# Side-chain recognition between a minibinder and an anti-sigma factor antagonist

The target, an anti-sigma factor antagonist from Actinokineospora spheciospongiae: MHGNLIDVRVDKTTSHVVVHISGELDMVTAPVVNTALDTATATSGDRALVIDLTALSFMGSTGLAMLLETRQRCVDNGRGFAVVSPSGSPPRRALEVTGLFPVMCVEETVTAGVRRTGMGGYVNGRTKPRPGG

The starting design, a helical minibinder of 93 residues: SEGEALDKIFGMDKDPKRRLRLLAILAQSAVGEGSDKLGDIAIALLEKVAKKADEDEKKFIDETKALIEEYRKDPSKREEVQKKFKELRARFR

This is the structural model for those sequences.
Amino acid sequence: MHGNLIDVRVDKTTSHVVVHISGELDMVTAPVVNTALDTATATSGDRALVIDLTALSFMGSTGLAMLLETRQRCVDNGRGFAVVSPSGSPPRRALEVTGLFPVMCVEETVTAGVRRTGMGGYVNGRTKPRPGG
Amino acid sequence: SEGEALDKIFGMDKDPKRRLRLLAILAQSAVGEGSDKLGDIAIALLEKVAKKADEDEKKFIDETKALIEEYRKDPSKREEVQKKFKELRARFR
Repeated sequence: MHGNLIDVRVDKTTSHVVVHISGELDMVTAPVVNTALDTATATSGDRALVIDLTALSFMGSTGLAMLLETRQRCVDNGRGFAVVSPSGSPPRRALEVTGLFPVMCVEETVTAGVRRTGMGGYVNGRTKPRPGG
Repeated sequence: SEGEALDKIFGMDKDPKRRLRLLAILAQSAVGEGSDKLGDIAIALLEKVAKKADEDEKKFIDETKALIEEYRKDPSKREEVQKKFKELRARFR
């Protein structure tokens, strides 16, 4: 058995799809992740998307562009979006140095990421303000 | 710097239209966050690309910058400007 450069696992609930990405996200591996994200969102109705980067050991500039595009597609389609990347992790540092950290709705844990996107849909929960974009 | 890091991200993309769409997304994100800093970075990168842009690309660049300025003149229009960004990006295929 050889080691994978990237691995993607998708977990769906009633209101969320959580995409767990592990390994190294760069120009070589981004197409695999993009395909998995496209499939997960296309088969998930209006479920909010949580991208879990907890196990990602590297994220290059291609991965940052991919996240920015994926977030914008979620916003355009009214889909909730959050990124999970713990403090001190390589993806979190990448988001911080580029100034994209506040843009990406970053949370420490999957539980917090799921909560960030709302319960039963970001736009239909009356306990939180509507998303601005 | 953040500007240098973002320049690398968008400079790596060899497809000029995708690069412009990414810069428009950056501009839209800057408005969404109310970040003058990200807005300034987006404007600077758009102006850099404009030097070699064709006529359609220059129009897209000018419209993107104008949306940032529309927000800056009246931040209460954030949601209206967000809709205009979405429409602008949809027209630039």

The site lay mainly on helical parts of the target. One stretch, from Ser61 to Asp76, presented the nonpolar Leu64, Ala65 and Leu68, followed by the polar Glu69, Gln72 and Asp76. A second contributed Thr98, Gly99, Leu100, Pro102 and Val103. The binder laid its first two helices across both stretches and reached Gln72 and Asp76 with its fifth.

All structures and binding effects described here were computed, and none was measured. Each mutant was made from the parent, meaning the best design up to that point, and compared with it.

## 1. L6T

Leu6, in the binder's first helix, rested against Thr98 and Leu100 of the target. With threonine in its place, the modelled interaction became much weaker, and no reliable bound arrangement emerged. Threonine is shorter, more polar and less suited to a helix, so it probably could not supply the nonpolar cover that leucine gave this patch.

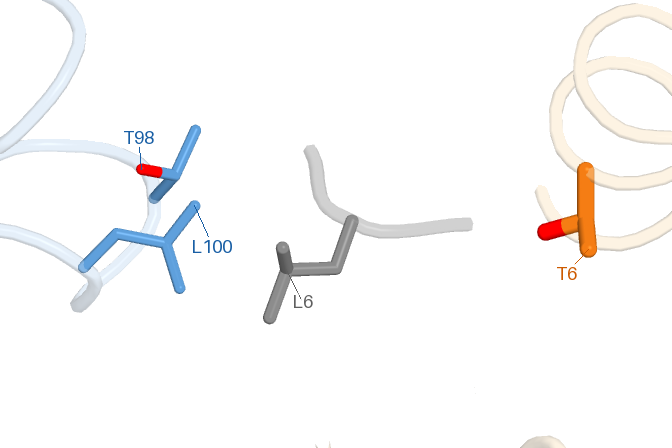
L6T laid onto the parent's pose, with the old side chain in gray, the new one in orange, and target Thr98 and Leu100 in blue. The close-ups each come from a single predicted structure, whose polar contacts are dashed; some don't hold up in repeat predictions, and the text doesn't count them.

## 2. L6A/I9K/E33K

In the parent, Leu6 touched target Thr98 and Leu100, Ile9 touched Ser61 and Leu64, and Glu33 lay against Pro102 and Val103. By the model, this mutant was far less likely to bind, and its placement was uncertain. Trimming one hydrophobic side chain and charging another plausibly undermined the first helix's contact face, although the charge reversal at position 33 may also have contributed.

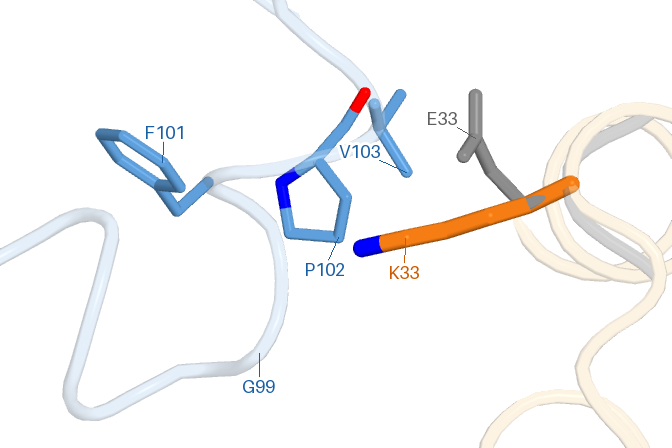
E33K laid onto the parent's pose, near target Gly99, Phe101, Pro102 and Val103.

## 3. I9M/L22V/L38K

Binder Ile9 met target Ser61 and Leu64, Leu22 in the second helix met Ala65 and Glu69, and Leu38 in the third only grazed Gly99 and Val103. Together the substitutions were predicted to be very damaging. Without a dependable pose, no single cause could be identified: the longer methionine, the shorter valine and the added charge were all candidates.

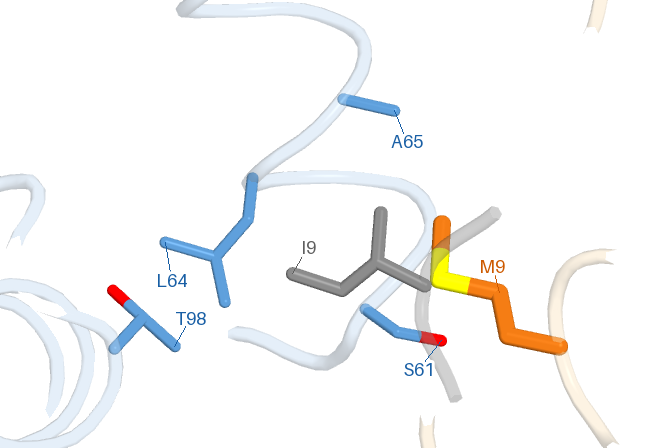
I9M superimposed on the parent's pose, with target Ser61, Leu64, Ala65 and Thr98.

## 4. E2L

Glu2, at the start of the binder's first helix, lay against target Thr98 and Gly99. The leucine mutant was predicted to bind much more weakly. Leu2 kept both neighbours, but binder Ala5, Leu6 and Arg89 lost their contacts with target Thr98, Leu100 and Gln72, respectively. An acidic residue often stabilizes the beginning of a helix, and removing it may have altered how this one was seated.

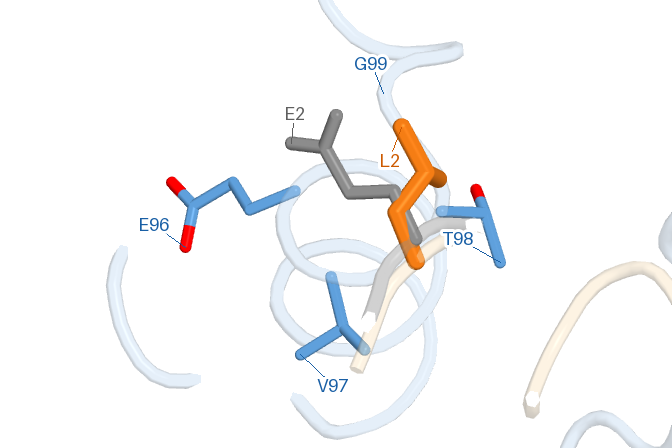
E2L beside target Glu96, Val97, Thr98 and Gly99.

## 5. E33M

Glu33, in the binder's second helix, leaned on target Pro102 and Val103. Methionine was predicted to be harmful here. It touched the same pair, and binder Ser29 gained a hydrogen bond to target Arg71, so the contacts did not explain the decline. Possibly glutamate's negative charge was useful with that arginine nearby.

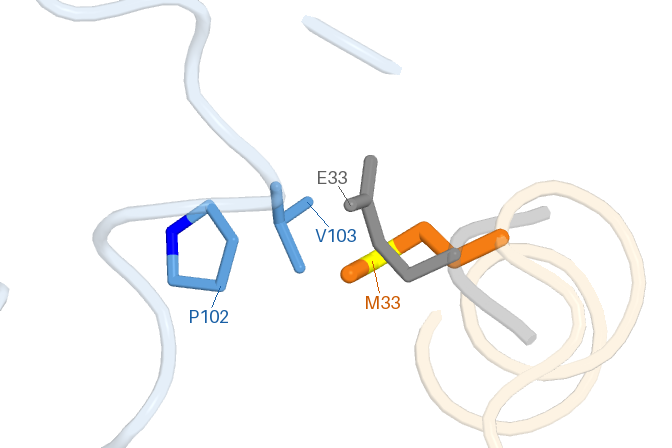
E33M next to target Pro102 and Val103.

## 6. I25L/E33Q/R89D

Binder Ile25 sat against target Leu68, Glu69 and Gln72, and Glu33 against Pro102 and Val103. Binder Arg89 touched Gln72 and formed a salt bridge with Asp76. The modelled interaction weakened sharply, leaving no trustworthy pose. An aspartate at position 89 would be expected to repel target Asp76, but its effect could not be separated from the other two.

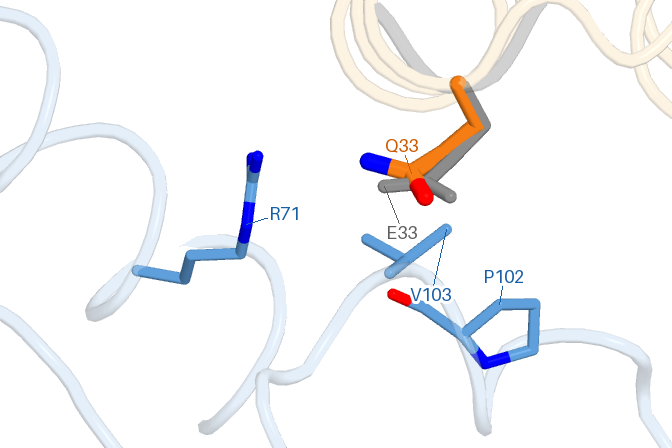
E33Q placed on the parent's pose, with target Arg71, Pro102 and Val103.

## 7. E2D/L26Y/E79L

Binder Glu2 contacted target Thr98 and Gly99, Leu26 brushed Leu100, and Glu79 had no lasting partner on the target. The model rated this mutant less likely to bind. Tyr26 settled against target Leu100 and binder Ile9 reached Thr98, but Asp2 retained only Gly99, and binder Arg89 lost Gln72. The shorter reach of aspartate may have mattered, though it was not tested alone.

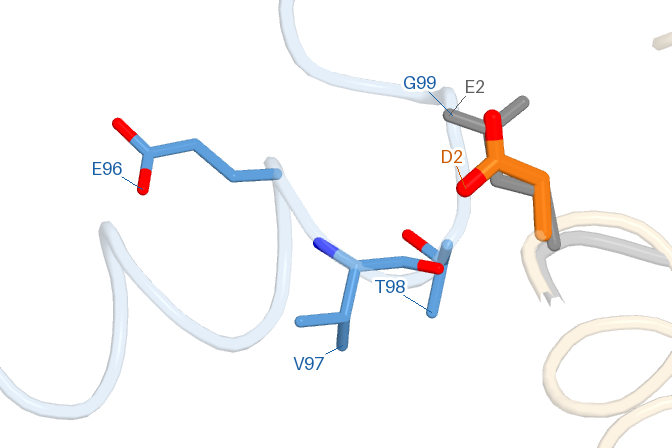
E2D alongside target residues Glu96 to Gly99.

## 8. A5L

The small Ala5 of the binder's first helix faced target Thr98. Enlarging it to leucine was predicted to be highly damaging. Leu5 reached target Leu64 as well as Thr98, but the binder shifted. Its Glu2 traded target Gly99 for Val97, Leu6 lost Leu100, and Lys86 no longer rested against Asp76. The extra bulk probably displaced a helix that already lay close to the target.

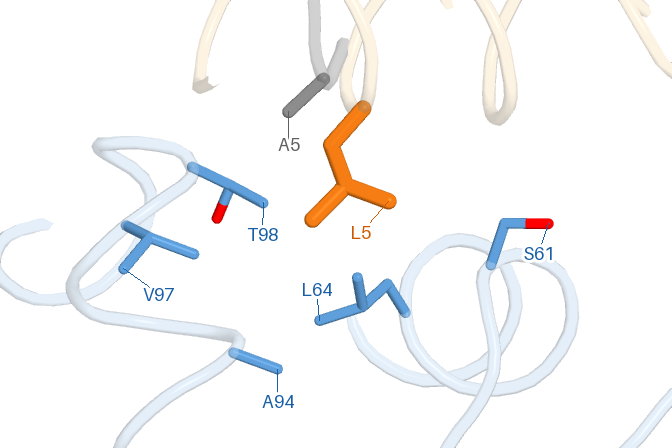
A5L among target Ser61, Leu64, Ala94, Val97 and Thr98.

## 9. L22F/Q28R/S29M

Along the binder's second helix, Leu22 touched target Ala65 and Glu69, Gln28 skimmed Gln72, and Ser29 touched Val103. Predicted binding was weaker, and the binder adopted a different pose. Phe22 now lay on target Leu64, Ala65 and Leu68, Met29 also met Leu68, and Arg28 found no steady partner. The larger side chains may have been hard to fit into the original arrangement.

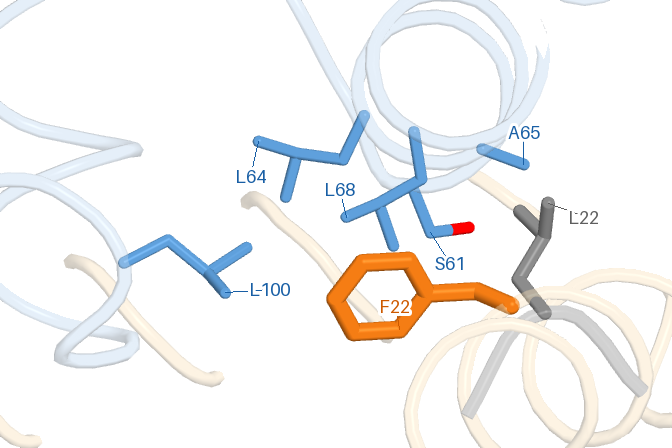
L22F with the parent laid onto the new pose, near target Ser61, Leu64, Ala65, Leu68 and Leu100.

## 10. F10Y

The ring of binder Phe10 lay against target Leu68. Adding a hydroxyl group made the modelled interaction far weaker. Tyr10 kept only a glancing contact with Leu68, and binder Arg89 lost Gln72, although Ile9 gained target Thr98 and Ser29 hydrogen-bonded to Arg71. A hydroxyl is costly to bury without a partner, which may have drawn the ring away from the leucine.

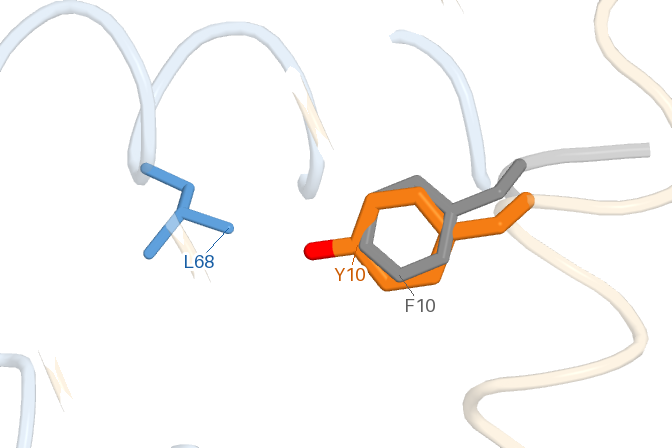
F10Y opposite target Leu68.

## 11. E2I

Binder Glu2, the neighbour of target Thr98 and Gly99, was here replaced by isoleucine. The substitution was predicted to be very harmful. Ile2 touched the same residues, so the contacts offered no explanation. Taken with E2L, the result suggested that this helix end preferred a polar or acidic side chain to a hydrophobic one.

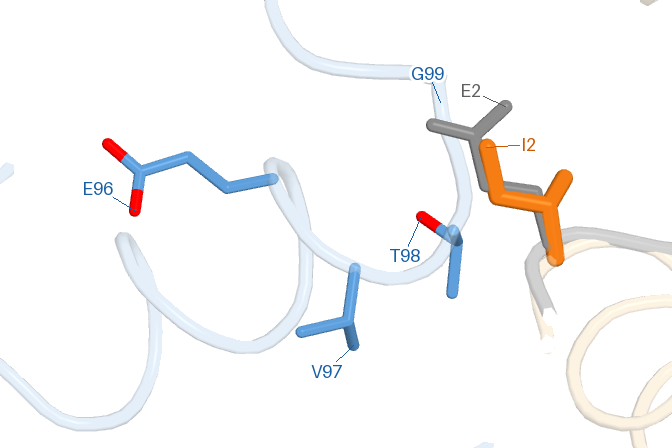
E2I with target Glu96, Val97, Thr98 and Gly99.

## 12. I25Y/S29H/E33W

These positions ran along one face of the binder's second helix: Ile25 on target Leu68, Glu69 and Gln72, Ser29 on Val103, and Glu33 on Pro102 and Val103. Binding became much less likely in the model, which could not place the mutant with confidence. Three rings on successive turns probably overcrowded this face.

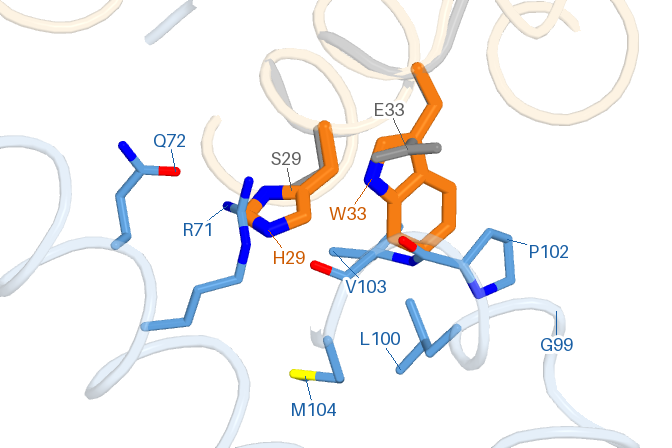
E33W and S29H laid onto the parent's pose, with target residues including Arg71, Gln72, Pro102 and Val103.

## 13. I25L

Binder Ile25, which spanned target Leu68, Glu69 and Gln72, was exchanged for its isomer. The mutant was predicted to bind far more weakly and had no well-defined pose. Since size and hydrophobicity hardly changed, the fit probably depended on where the side chain branched. This substitution alone could therefore have accounted for the outcome of mutant 6.

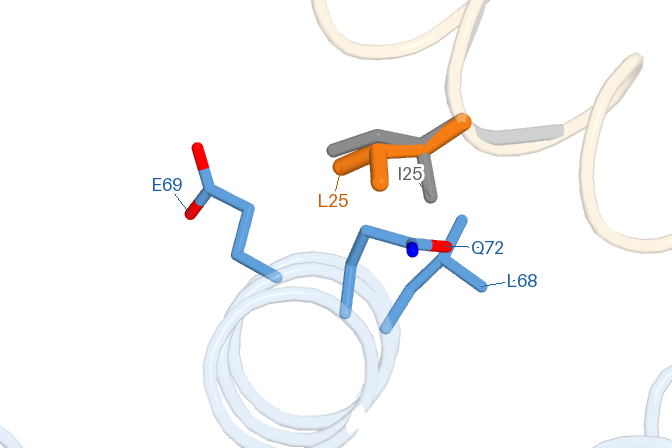
I25L overlaid on the parent's pose, against target Leu68, Glu69 and Gln72.

## 14. A5Q/L22T/E33M

Binder Ala5 touched target Thr98, Leu22 touched Ala65 and Glu69, and Glu33 touched Pro102 and Val103. The combination was predicted to be severely damaging. The binder docked differently, with Gln5 on target Val97, Thr22 on Ser61 and Ala65, and Met33 on Arg71, Leu100 and Val103. Both E33M and a larger residue at position 5 had been unfavorable alone, so several penalties may have added up.

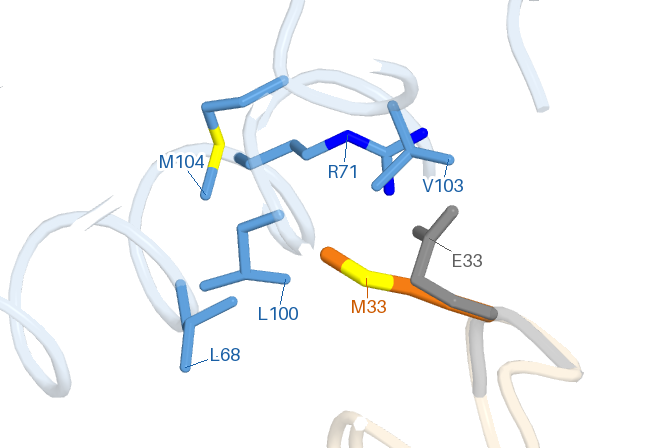
E33M with the parent laid onto the new pose, near target Leu68, Arg71, Leu100, Val103 and Met104.

## 15. I9V

Ile9, in the binder's first helix, rested on target Ser61 and Leu64. The valine mutant was predicted to bind more tightly and replaced the starting design as the parent. Val9 kept the same partners, so the contacts did not reveal why. Valine retains isoleucine's branching with one carbon fewer, which perhaps let the helix sit more comfortably.

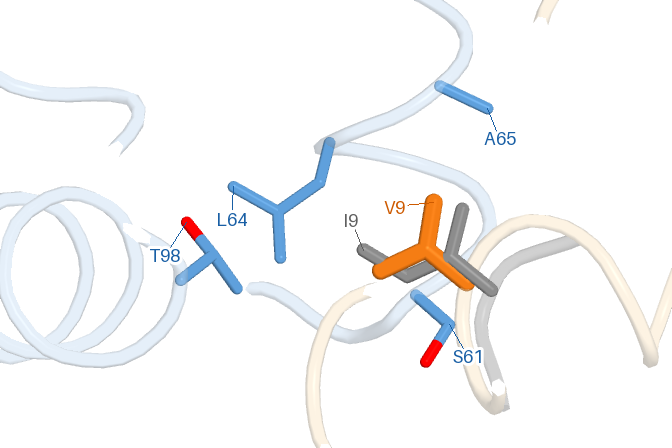
I9V facing target Ser61, Leu64, Ala65 and Thr98.

## 16. R89K

In the new parent, Arg89 of the fifth helix formed a salt bridge with target Asp76. With lysine, the modelled interaction became much weaker. The pose changed, the bridge was lost, and Lys89 made only marginal contact with target Glu69. Positive charge was apparently not enough, and the longer reach and multiple hydrogen-bond donors of arginine may have been needed.

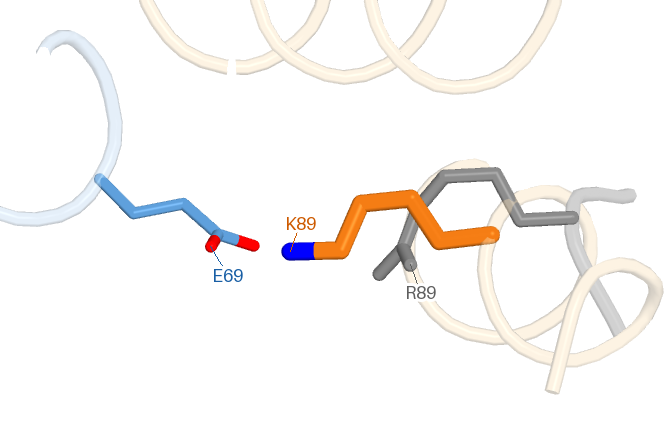
R89K and target Glu69, with the parent superimposed on the new pose.

## 17. S29A

Binder Ser29 lay against target Val103. Alanine was predicted to be tolerated, with essentially no change, and the parent kept its serine. Ala29 lightly touched target Arg71, Gln72 and Val103. The hydroxyl thus seemed dispensable, at least when the side chain stayed small.

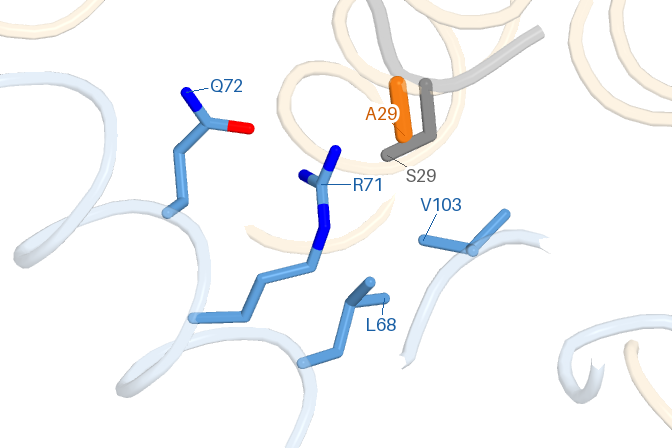
S29A near target Leu68, Arg71, Gln72 and Val103.

## 18. G3A/S35L/E79D

Binder Gly3 in the first helix, Ser35 in a loop and Glu79 in the fifth helix all lacked steady contact with the target. Together the substitutions were predicted to be advantageous, and all were carried forward. Leu35 lay against target Pro102 and binder Met12 gained contact with Ser61, while Ala3 and Asp79 still had no regular partners. Leucine may have extended the nonpolar interface and alanine may have steadied the helix, but no mutant isolated either effect.

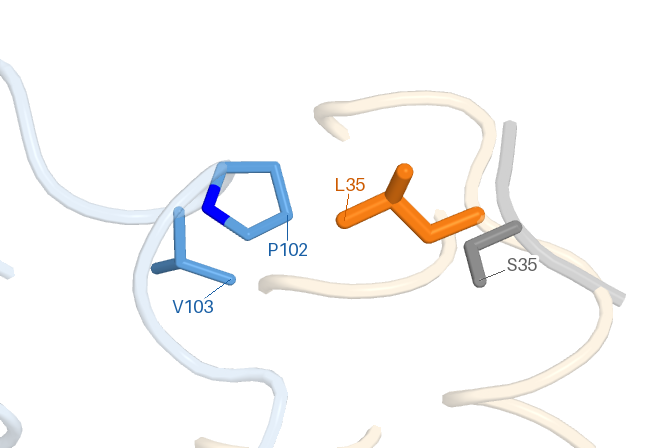
S35L beside target Pro102 and Val103.

## The final design and what the target favors

The best design overall, G3A/I9V/S35L/E79D, had a confidently modelled interface and was predicted to bind far more tightly than the starting design.

Its sequence: SEAEALDKVFGMDKDPKRRLRLLAILAQSAVGEGLDKLGDIAIALLEKVAKKADEDEKKFIDETKALIEEYRKDPSKRDEVQKKFKELRARFR

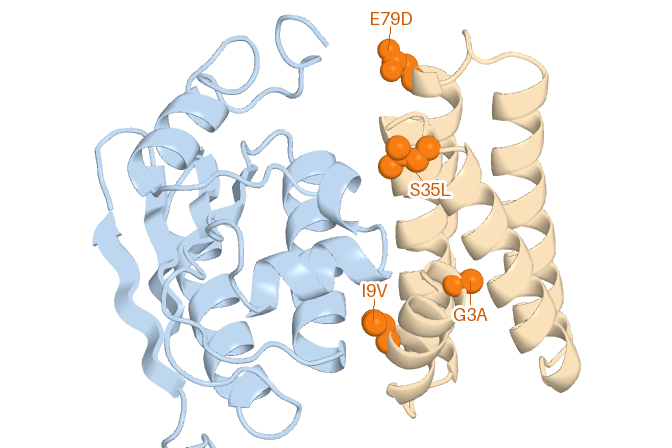
The final complex, with the target in pale blue, the binder in pale orange and the side chains of G3A/I9V/S35L/E79D as orange spheres.

The predictions favored a closely fitted nonpolar centre. On the binder's first helix, this meant a small Ala5 against target Val97 and Thr98, Leu6 against Thr98 and Leu100, a compact Val9 against Ser61 and Leu64, and Phe10 against Leu68. On the second helix, it meant isoleucine at position 25 over target Leu68, Glu69 and Gln72, and serine or alanine at 29. Binder Leu22 covered target Ala65 and Glu69, and Leu35 reached Pro102, although both positions were varied only in combinations.

Around that centre, the predictions favored complementary charges. In the final model, binder Arg18 paired with target Glu69, Glu33 with Arg71, and Arg89 with Asp76, whose backbone also accepted a hydrogen bond from binder Lys86. Glutamate was preferred at binder position 2 as well, even without a salt bridge.

The changes to avoid in the binder, by the model, were hydrophobic replacements for Glu2 or Glu33, added polarity at positions 6 and 10, and extra bulk at position 5 or along the second helix's contact face. Even the conservative I25L and R89K were strongly disfavored, suggesting that this surface selected side chains by shape as well as by chemical class.